The target was a bacterial tautomerase family protein.

Target sequence: MPLSKIEVCYSHLPTTVQALMNAVIQAQREVLQIPEHDRHIRYIEHRPEHFWIPPNKSQKYTLIEICMFYGRSIETKKKLYQTLVKNLTELGIPKDDIFILLQEQALENWGIRGGIAASEIDLGFKVEI

Starting minibinder sequence: GIIIKIRALLKRIAREKARLDKMAKKALKKLKEKGKKNKEAREYYKSKLDGLGDKYYVLDRMQYRAEDELEELLSQ

Modelled complex:
Amino acid sequence: MPLSKIEVCYSHLPTTVQALMNAVIQAQREVLQIPEHDRHIRYIEHRPEHFWIPPNKSQKYTLIEICMFYGRSIETKKKLYQTLVKNLTELGIPKDDIFILLQEQALENWGIRGGIAASEIDLGFKVEI
Amino acid sequence: GIIIKIRALLKRIAREKARLDKMAKKALKKLKEKGKKNKEAREYYKSKLDGLGDKYYVLDRMQYRAEDELEELLSQ
């Protein structure tokens, strides 16, 4: 059950916005084996004046933050980065404009299903290292 | 007056933004259908999407400026 954000300052076409959100979710499904209906993603467009772009990046600079369950292996994380980059470049985001941050949280830090710690629930899938 | 002209511009921008997005939906569909099978098709539809995106961005910045100007005028 990852929680994801896409943050930009570029005014993409509405169709591209939906495709970007789907591209991030599909990478998670493929690599992390997440159920299709588990879609927790927000898309945030900042005013250009409020979004400083690092040197040598274009106005299509794209921040992707994913908070996920702790315990995925470095191999899985590397595959996730590669899949995210592949999916976003297909939609016209330059490879060098993609910045990904993973934030891992232990299961007890997820309050779900009306206030139950995820550590106390059978989630129906494996969290593998 | 000027307020009427700004409102007319905003209506035209809205129509053109919608037209560009409809074209983008078609181009993205073609990219998914043909792009996996054909490198030239993939590059063609990716380039078309990029061009539509560039035009949309310009219109969005024009809309933003026009809306700010209209708001300022209506507050006088």
């Amino acid at each position: 059950m990852p929680l994801s954000k896409i943050e930009v300052c570029y005014s993409h076409l509405p169709t591209t916005v939906q495709a970007l959100m789907n591209a991030v979710i599909q990478a998670q499904r493929e690599v992390l084996q997440i159920p299709e209906h588990d879609r927790h993603i927000r898309y945030i467009e900042h005013r250009p004046e409020h979004f400083w772009i690092p040197p040598n990046k274009s106005q299509k600079y794209t921040l992707i933050e994913i908070c996920m369950f702790y315990g995925r292996s470095i191999e899985t994380k590397k595959k996730l980065y590669q899949t995210l980059v592949k999916n976003l470049t297909e939609l016209g985001i330059p490879k060098d404009d993609i910045f990904i941050l993973l934030q891992e949280q232990a299961l007890e830090n997820w309050g779900i299903r009306g206030g139950i710690a995820a550590s106390e629930i059978d989630l129906g899938f494996k969290v593998e290292i | 007056g000027i307020i009427i002209k700004i409102r007319a511009l905003l209506k035209r921008i809205a129509r053109e933004k919608a037209r560009l997005d409809k074209m983008a939906k078609k181009a993205l569909k073609k990219l998914k259908e043909k792009g996996k099978k054909n490198k030239e098709a993939r590059e063609y539809y990716k380039s078309k999407l990029d061009g539509l995106g560039d035009k949309y961005y310009v219109l969005d910045r024009m809309q933003y400026r026009a809306e700010d100007e209209l708001e300022e005028l209506l507050s006088q």

All structures and outcomes were computed rather than measured, with each mutation's effect judged from the predicted interface.

Design 1 made p.Lys25Val+p.Tyr57His in the starting binder, the initial baseline. Lys25, on helix 1, had rested against target Thr15, and Tyr57, on helix 2, against target Tyr10 and Ser11. The result was a predicted loss, and the pair was dropped. Val25 still met Thr15, while His57 kept Tyr10 and hydrogen-bonded to target Gln59 and the Ser11 backbone. Binder Asp54 and Asp68 gained salt bridges to target Lys60 and Arg47, respectively, as binder Arg42 lost its bridge to target Glu90. These contacts did not explain the loss.

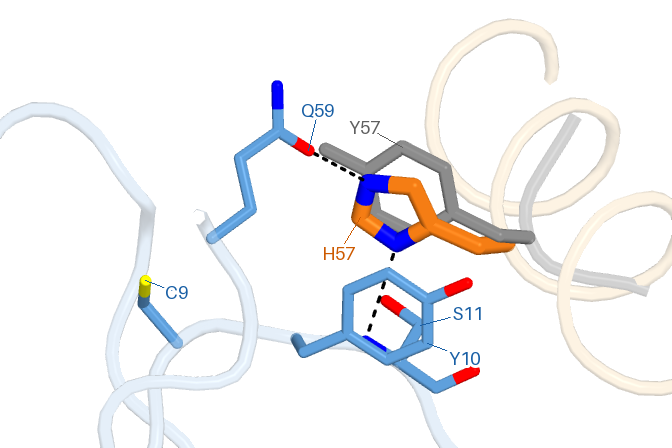
Binder p.Tyr57His beside target Cys9, Tyr10, Ser11 and Gln59, with the old side chain gray, the new one orange and target residues blue. Only one of the repeated predictions is pictured each time, with dashes for its possible hydrogen bonds; the text follows the consensus of the predictions, so the two can differ.

Design 2 placed p.Gly53Pro+p.Asp60Phe on helix 2. Gly53 had grazed target Tyr10 and Leu13, and Asp60 had hydrogen-bonded to target Ser11 while lying near the like charge of target Glu45. The calculation strongly disfavored the pair, and no reliable binding pose emerged. Proline may have distorted the helix, or losing the hydrogen bond may have outweighed any relief of charge repulsion.

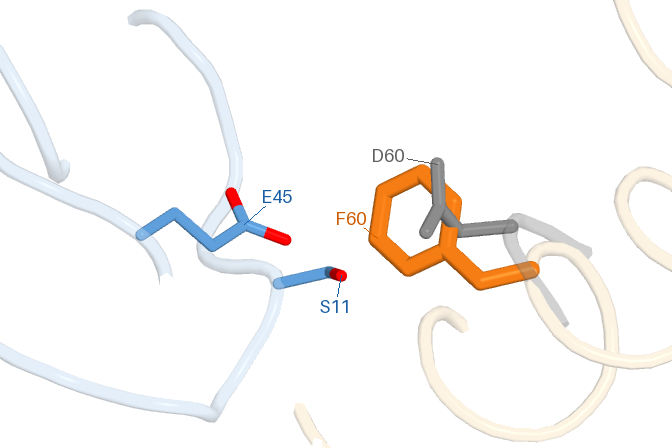
Binder p.Asp60Phe, overlaid on the baseline pose, near target Ser11 and Glu45.

In design 3, p.Ala24Lys+p.Leu49Met changed neighbors of target Leu13, which sat against binder Ala24 on helix 1 and only brushed Leu49 on helix 2. A large predicted loss followed. The binder could not be placed with confidence, but a long, charged lysine plausibly fitted poorly where a methyl group had faced leucine.

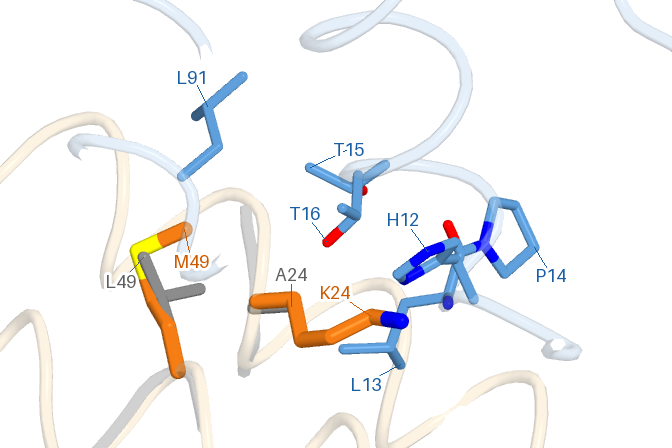
Binder p.Ala24Lys+p.Leu49Met, overlaid on the baseline pose, with target His12 through Thr16 and Leu91.

Design 4, p.Tyr56Leu+p.Tyr57His, replaced adjacent rings on helix 2. Tyr56 had lain along the target from Ser11 through Pro14, and Tyr57 had covered Tyr10 and Ser11. This was predicted to be highly deleterious, and the pose became uncertain. Leucine probably could not span the surface covered by the broad ring of Tyr56, although that mutation was not tested alone.

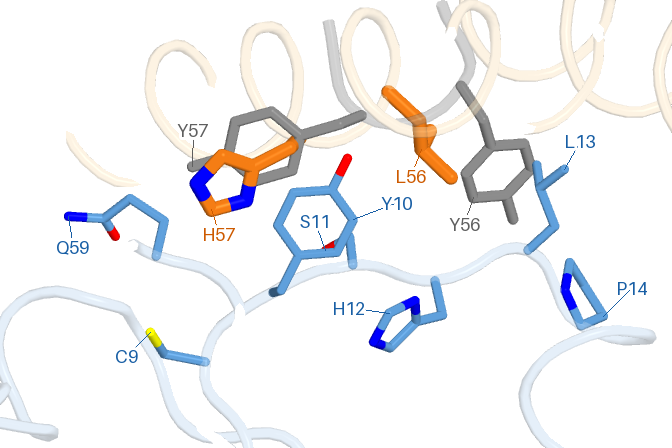
Binder p.Tyr56Leu+p.Tyr57His with target Cys9 through Pro14 and Gln59.

Design 5 carried p.Asp50Val+p.Tyr57His, also on helix 2. Asp50 had made only glancing contact with target Lys60 and Gly92, while Tyr57 lay on target Tyr10 and Ser11. The calculation favored the pair, which became the baseline. Val50 remained marginal, and His57 retained the packing while adding hydrogen bonds to target Gln59 and the Ser11 backbone. Binder Lys46 bonded to the backbone of target Thr89, binder Asp54 paired with target Lys60, and binder Arg42 traded its salt bridge with target Glu90 for packing. Because His57 had also appeared in disfavored designs, its partner mutation seemed to matter; removing the charge at position 50 may have eased approach to the target.

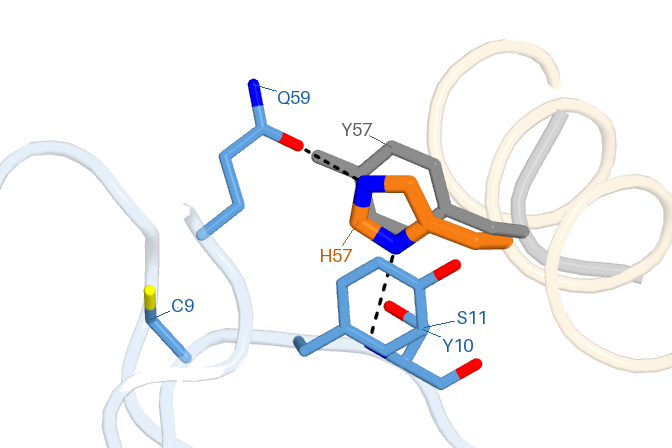
Binder p.Tyr57His among target Cys9, Tyr10, Ser11 and Gln59.

Design 6 introduced p.Asp21Ile+p.Tyr56Phe. On helix 1, Asp21 had touched target Pro14 and hydrogen-bonded to both the backbone and side chain of target Thr15; Tyr56 had lined target Ser11 through Pro14. Binding was predicted to diminish sharply, with no dependable pose. Isoleucine could not supply the aspartate's hydrogen bonds, a likely cost, though loss of the tyrosine hydroxyl may also have contributed.

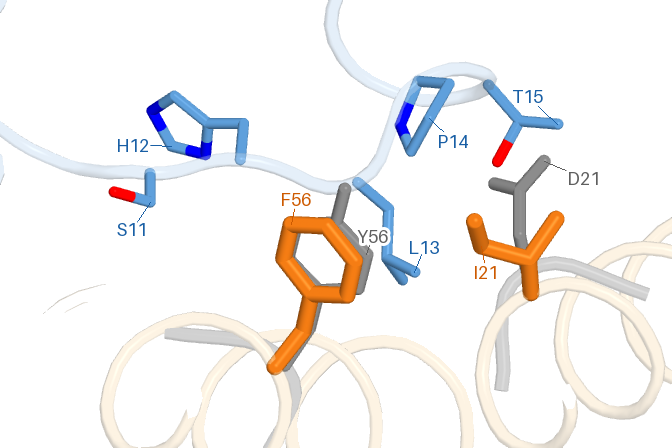
Binder p.Asp21Ile+p.Tyr56Phe alongside target Ser11 through Thr15.

In design 7, p.Ala24Ile+p.Val50Ala enlarged the binder residue against target Leu13 and shortened the one skimming target Lys60 and Gly92. The predicted loss was large, and the binder's placement was unresolved. Crowding at position 24 would fit both this result and the earlier lysine variant, but trimming Val50 could have mattered too.

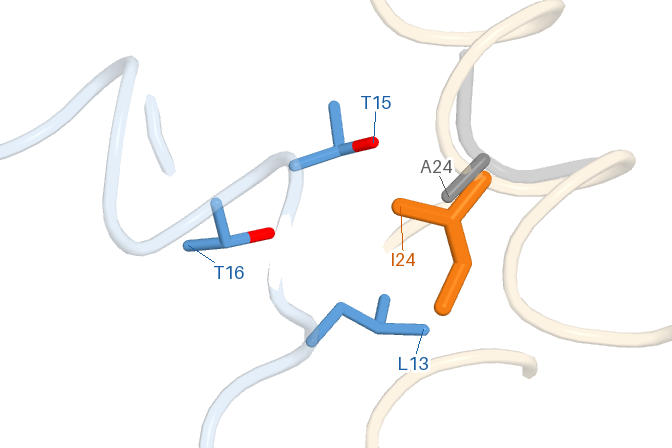
Binder p.Ala24Ile, overlaid on the baseline pose, near target Leu13, Thr15 and Thr16.

Design 8 combined p.Lys46Asn+p.His57Leu on helix 2. Lys46 had reached the backbone of target Thr89, and His57 had engaged target Tyr10, Ser11 and Gln59. The combination was heavily disfavored by the calculation and gave no trustworthy pose. Asparagine may have been too short to reach Thr89, while leucine offered neither a flat ring nor side-chain hydrogen bonding.

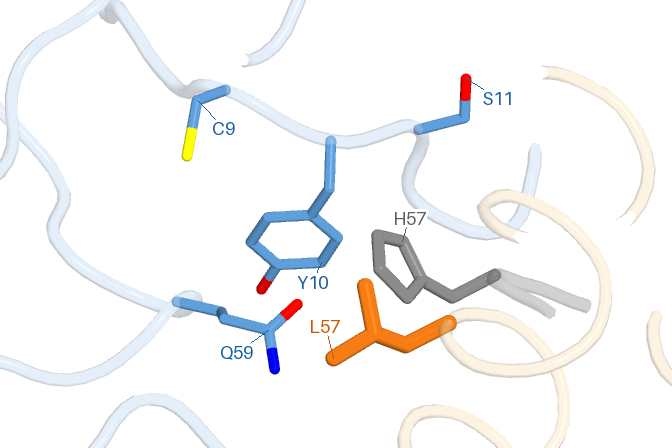
Binder p.His57Leu with target Cys9, Tyr10, Ser11 and Gln59.

Design 9, p.Leu28Arg+p.Leu52Glu, put a charge on each helix. Leu28 had lightly touched target Thr15, Ala19 and Leu91, and Leu52 had just reached target Leu13. These mutations were predicted to be strongly deleterious. Arg28 hydrogen-bonded to target Thr15 and Thr16, and binder Lys46 gained a salt bridge to target Glu90. However, binder Asp21 lost its hydrogen bonds to Thr15, and binder Lys25 lost its packing there. The new polar contacts apparently displaced a more valuable arrangement.

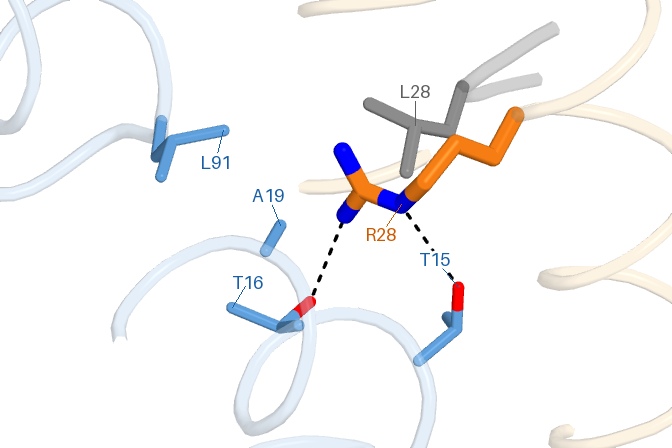
Binder p.Leu28Arg near target Thr15, Thr16, Ala19 and Leu91.

With p.Leu20His+p.Leu52Pro, design 10 replaced a leucine on each helix, both at the fringe of target Leu13. It brought a large predicted loss and no credible pose. Such faint contacts hardly explained the result; proline may instead have disrupted helix 2, or the leucines may have supported the binder's own fold.

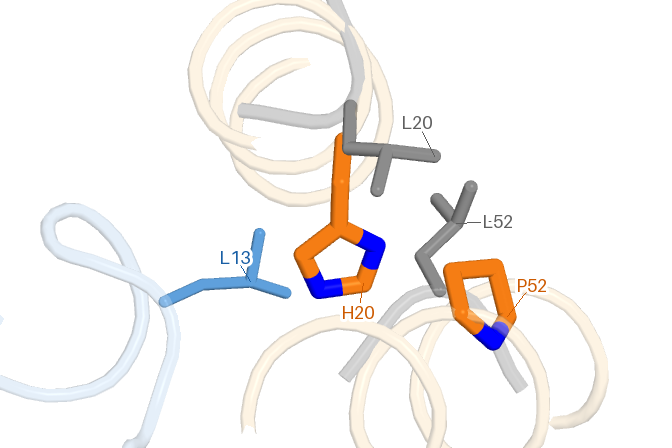
Binder p.Leu20His+p.Leu52Pro, overlaid on the baseline pose, beside target Leu13.

Design 11 made p.Tyr44Phe+p.His57Tyr on helix 2. Tyr44 had no consistent target contact, whereas His57 had packed against target Tyr10 and Ser11 and bonded to Gln59 and the Ser11 backbone. The pair was predicted to be neutral, so the baseline stood. The restored Tyr57 contacted Tyr10 and bonded to Gln59, while binder Arg61 lost hydrogen bonds to target Ser11 and the Cys9 backbone. Either polar ring seemed acceptable, suggesting that histidine alone had not produced the gain in design 5.

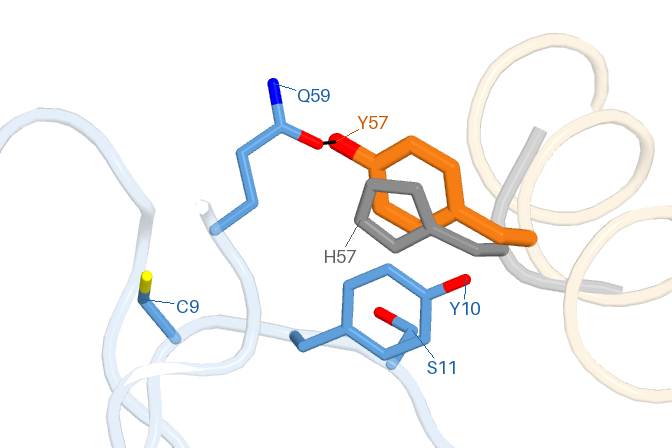
Binder p.His57Tyr beside target Cys9, Tyr10, Ser11 and Gln59.

In design 12, p.Ala24Val+p.Lys25Asp altered the helix 1 residues resting on target Leu13 and Thr15, respectively. Predicted binding fell steeply, and no pose could be trusted. Even valine may have been too bulky at position 24, though Asp25 could also have repelled binder Asp21, one helical turn away.

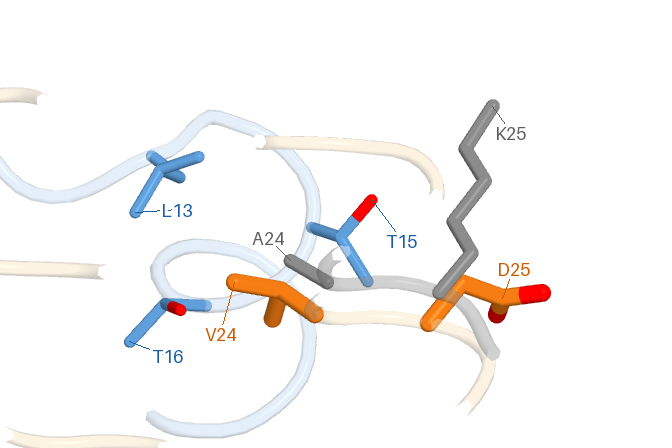
Binder p.Ala24Val+p.Lys25Asp with target Leu13, Thr15 and Thr16.

Design 13 carried p.Leu28Gln+p.Arg42His. Leu28 had loosely bordered target Thr15, Ala19 and Leu91, and Arg42, on helix 2, had leaned on target Glu90. The calculation disfavored this design by a wide margin. Gln28 only skimmed Thr15, His42 hydrogen-bonded to Glu90, and binder Tyr64 gained packing on target Pro48. As in design 9, binder Asp21 and Lys25 lost their hold on Thr15. That recurrence suggested that a nonpolar residue at position 28 helped seat helix 1.

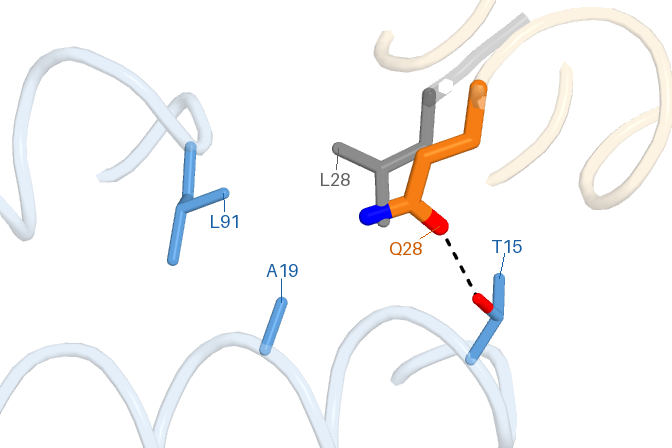
Binder p.Leu28Gln near target Thr15, Ala19 and Leu91.

Design 14 introduced p.Arg42Pro+p.Asp68Glu toward opposite ends of helix 2, where Arg42 had touched target Glu90 and Asp68 had formed a salt bridge with target Arg47. Predicted binding was essentially unchanged, and neither mutation was kept. Neither new residue held a steady target contact, and binder His57 stopped packing on target Ser11. The outlying contacts thus appeared dispensable, and proline was perhaps tolerated because it lay near the start of the helix.

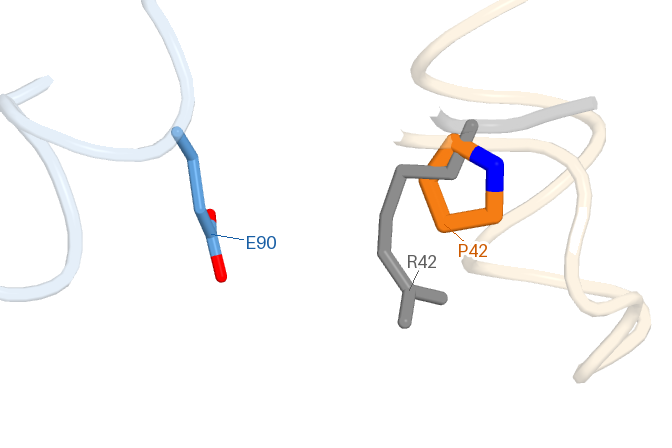
Binder p.Arg42Pro with target Glu90.

Design 15 placed p.Ala24Gly+p.Lys32Arg on helix 1. Ala24 had sat against target Leu13, while Lys32 had no persistent target partner. The pair was predicted to be beneficial and became the baseline. Gly24 lightly touched target Leu13 and Thr15, and Arg32 just reached target Ala19. Binder Val50 now packed against target Gly92, while binder Arg42 no longer rested on target Glu90. Removing the methyl group may have let the binder settle closer, consistent with the losses accompanying lysine, isoleucine and valine at position 24, but a contribution from Arg32 could not be excluded.

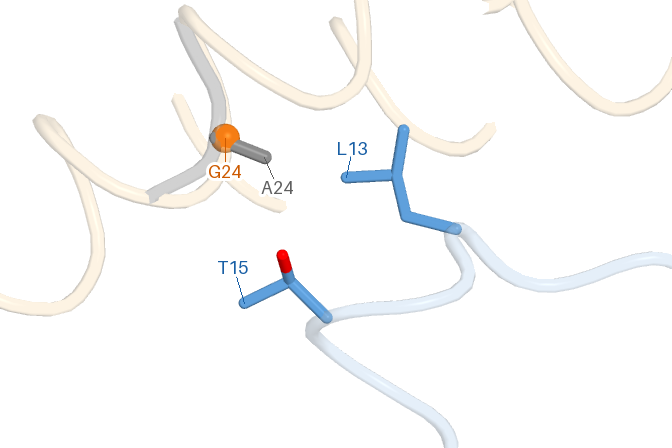
Binder p.Ala24Gly beside target Leu13 and Thr15.

In design 16, p.Asp21Asn+p.Lys25Val changed the aspartate that touched target Pro14 and bonded to Thr15, along with the lysine lying against Thr15. The calculation showed no clear preference, and the baseline stayed. Asn21 packed on Pro14 and Thr15 and kept the backbone hydrogen bond, though not the side-chain one, while Val25 maintained contact with Thr15. Unlike isoleucine, asparagine could still accept a hydrogen bond, which probably explained its tolerance.

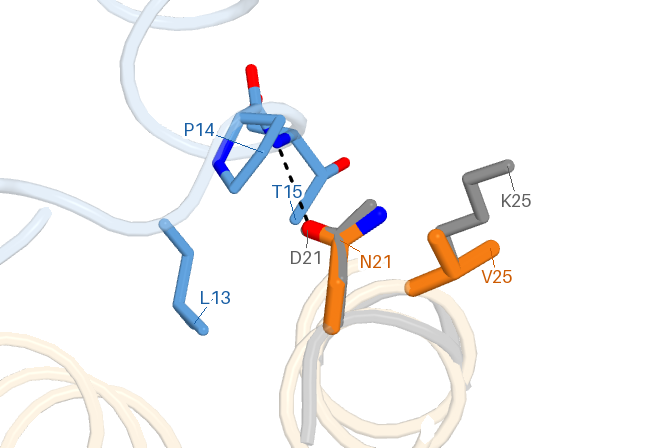
Binder p.Asp21Asn+p.Lys25Val with target Leu13, Pro14 and Thr15.

Design 17, p.Asp21Asn+p.Glu40Lys, changed the same partner of target Pro14 and Thr15 and reversed the charge of a helix 2 residue without stable target contact. It was predicted to be neutral and was not carried forward. Asn21 preserved the Pro14 packing and the hydrogen bonds to the Thr15 backbone and side chain, while Lys40 found no regular partner. Hydrogen bonding therefore seemed more important than negative charge at position 21.

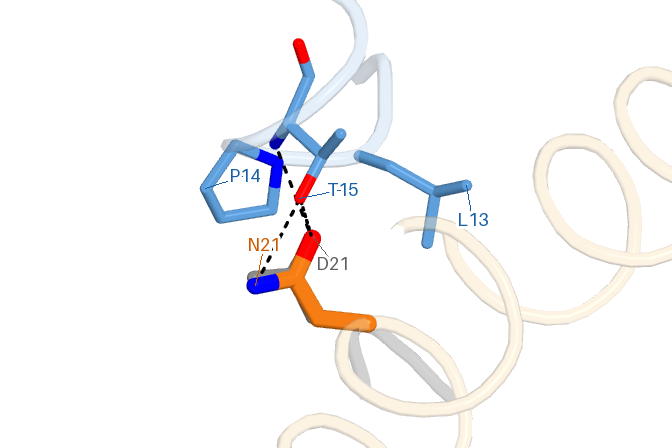
Binder p.Asp21Asn near target Leu13, Pro14 and Thr15.

The best overall was design 15, carrying p.Ala24Gly+p.Lys32Arg+p.Asp50Val+p.Tyr57His. It showed a large predicted gain over the start and a confidently modelled interface.

Final sequence: GIIIKIRALLKRIAREKARLDKMGKKALKKLREKGKKNKEAREYYKSKLVGLGDKYHVLDRMQYRAEDELEELLSQ

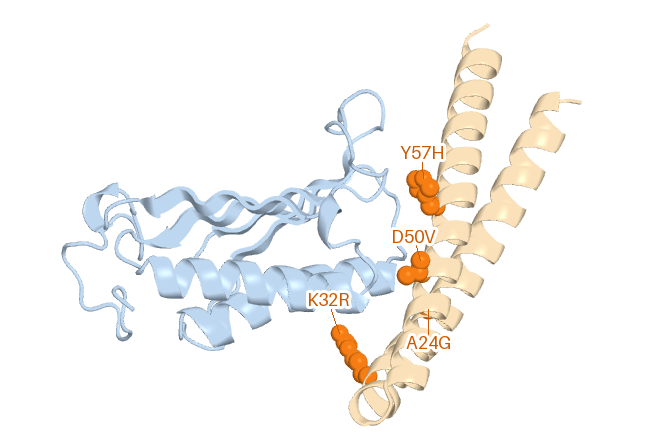
The whole final complex, with the target pale blue, the binder pale orange and side chains differing from the start shown as orange spheres.

Overall, the predictions favored a binder fitted closely around target Cys9 through Thr15. On binder helix 1, that meant a hydrogen-bond acceptor, aspartate or asparagine, at position 21, a minimal residue at 24 and nonpolar leucine at 28. Lysine or valine at 25 could pack on target Thr15, though valine appeared in one disfavored design as well as a neutral one.

On binder helix 2, they favored a broad tyrosine ring at 56, a polar ring such as histidine or tyrosine at 57, and valine at 50 against target Gly92. A polar network completed the modelled interface, linking binder Lys46 to target Thr89, binder Asp54 to target Tyr10 and Lys60, binder Asp60 and Arg61 to target Ser11, and binder Tyr64 to target Arg47 and Glu49. Binder positions 54, 61 and 64 were never varied, while 40, 42, 44 and 68 tolerated change in neutral designs.

The predictions argued against bulk at binder position 24, polar replacements at 28, aliphatic residues at 21, 56 or 57, phenylalanine at 60, and proline in the middle of helix 2. Since every mutation came with a partner, these preferences remained inferences. New hydrogen bonds and salt bridges did not by themselves boost predicted binding, particularly when binder Asp21 lost its hold on target Thr15.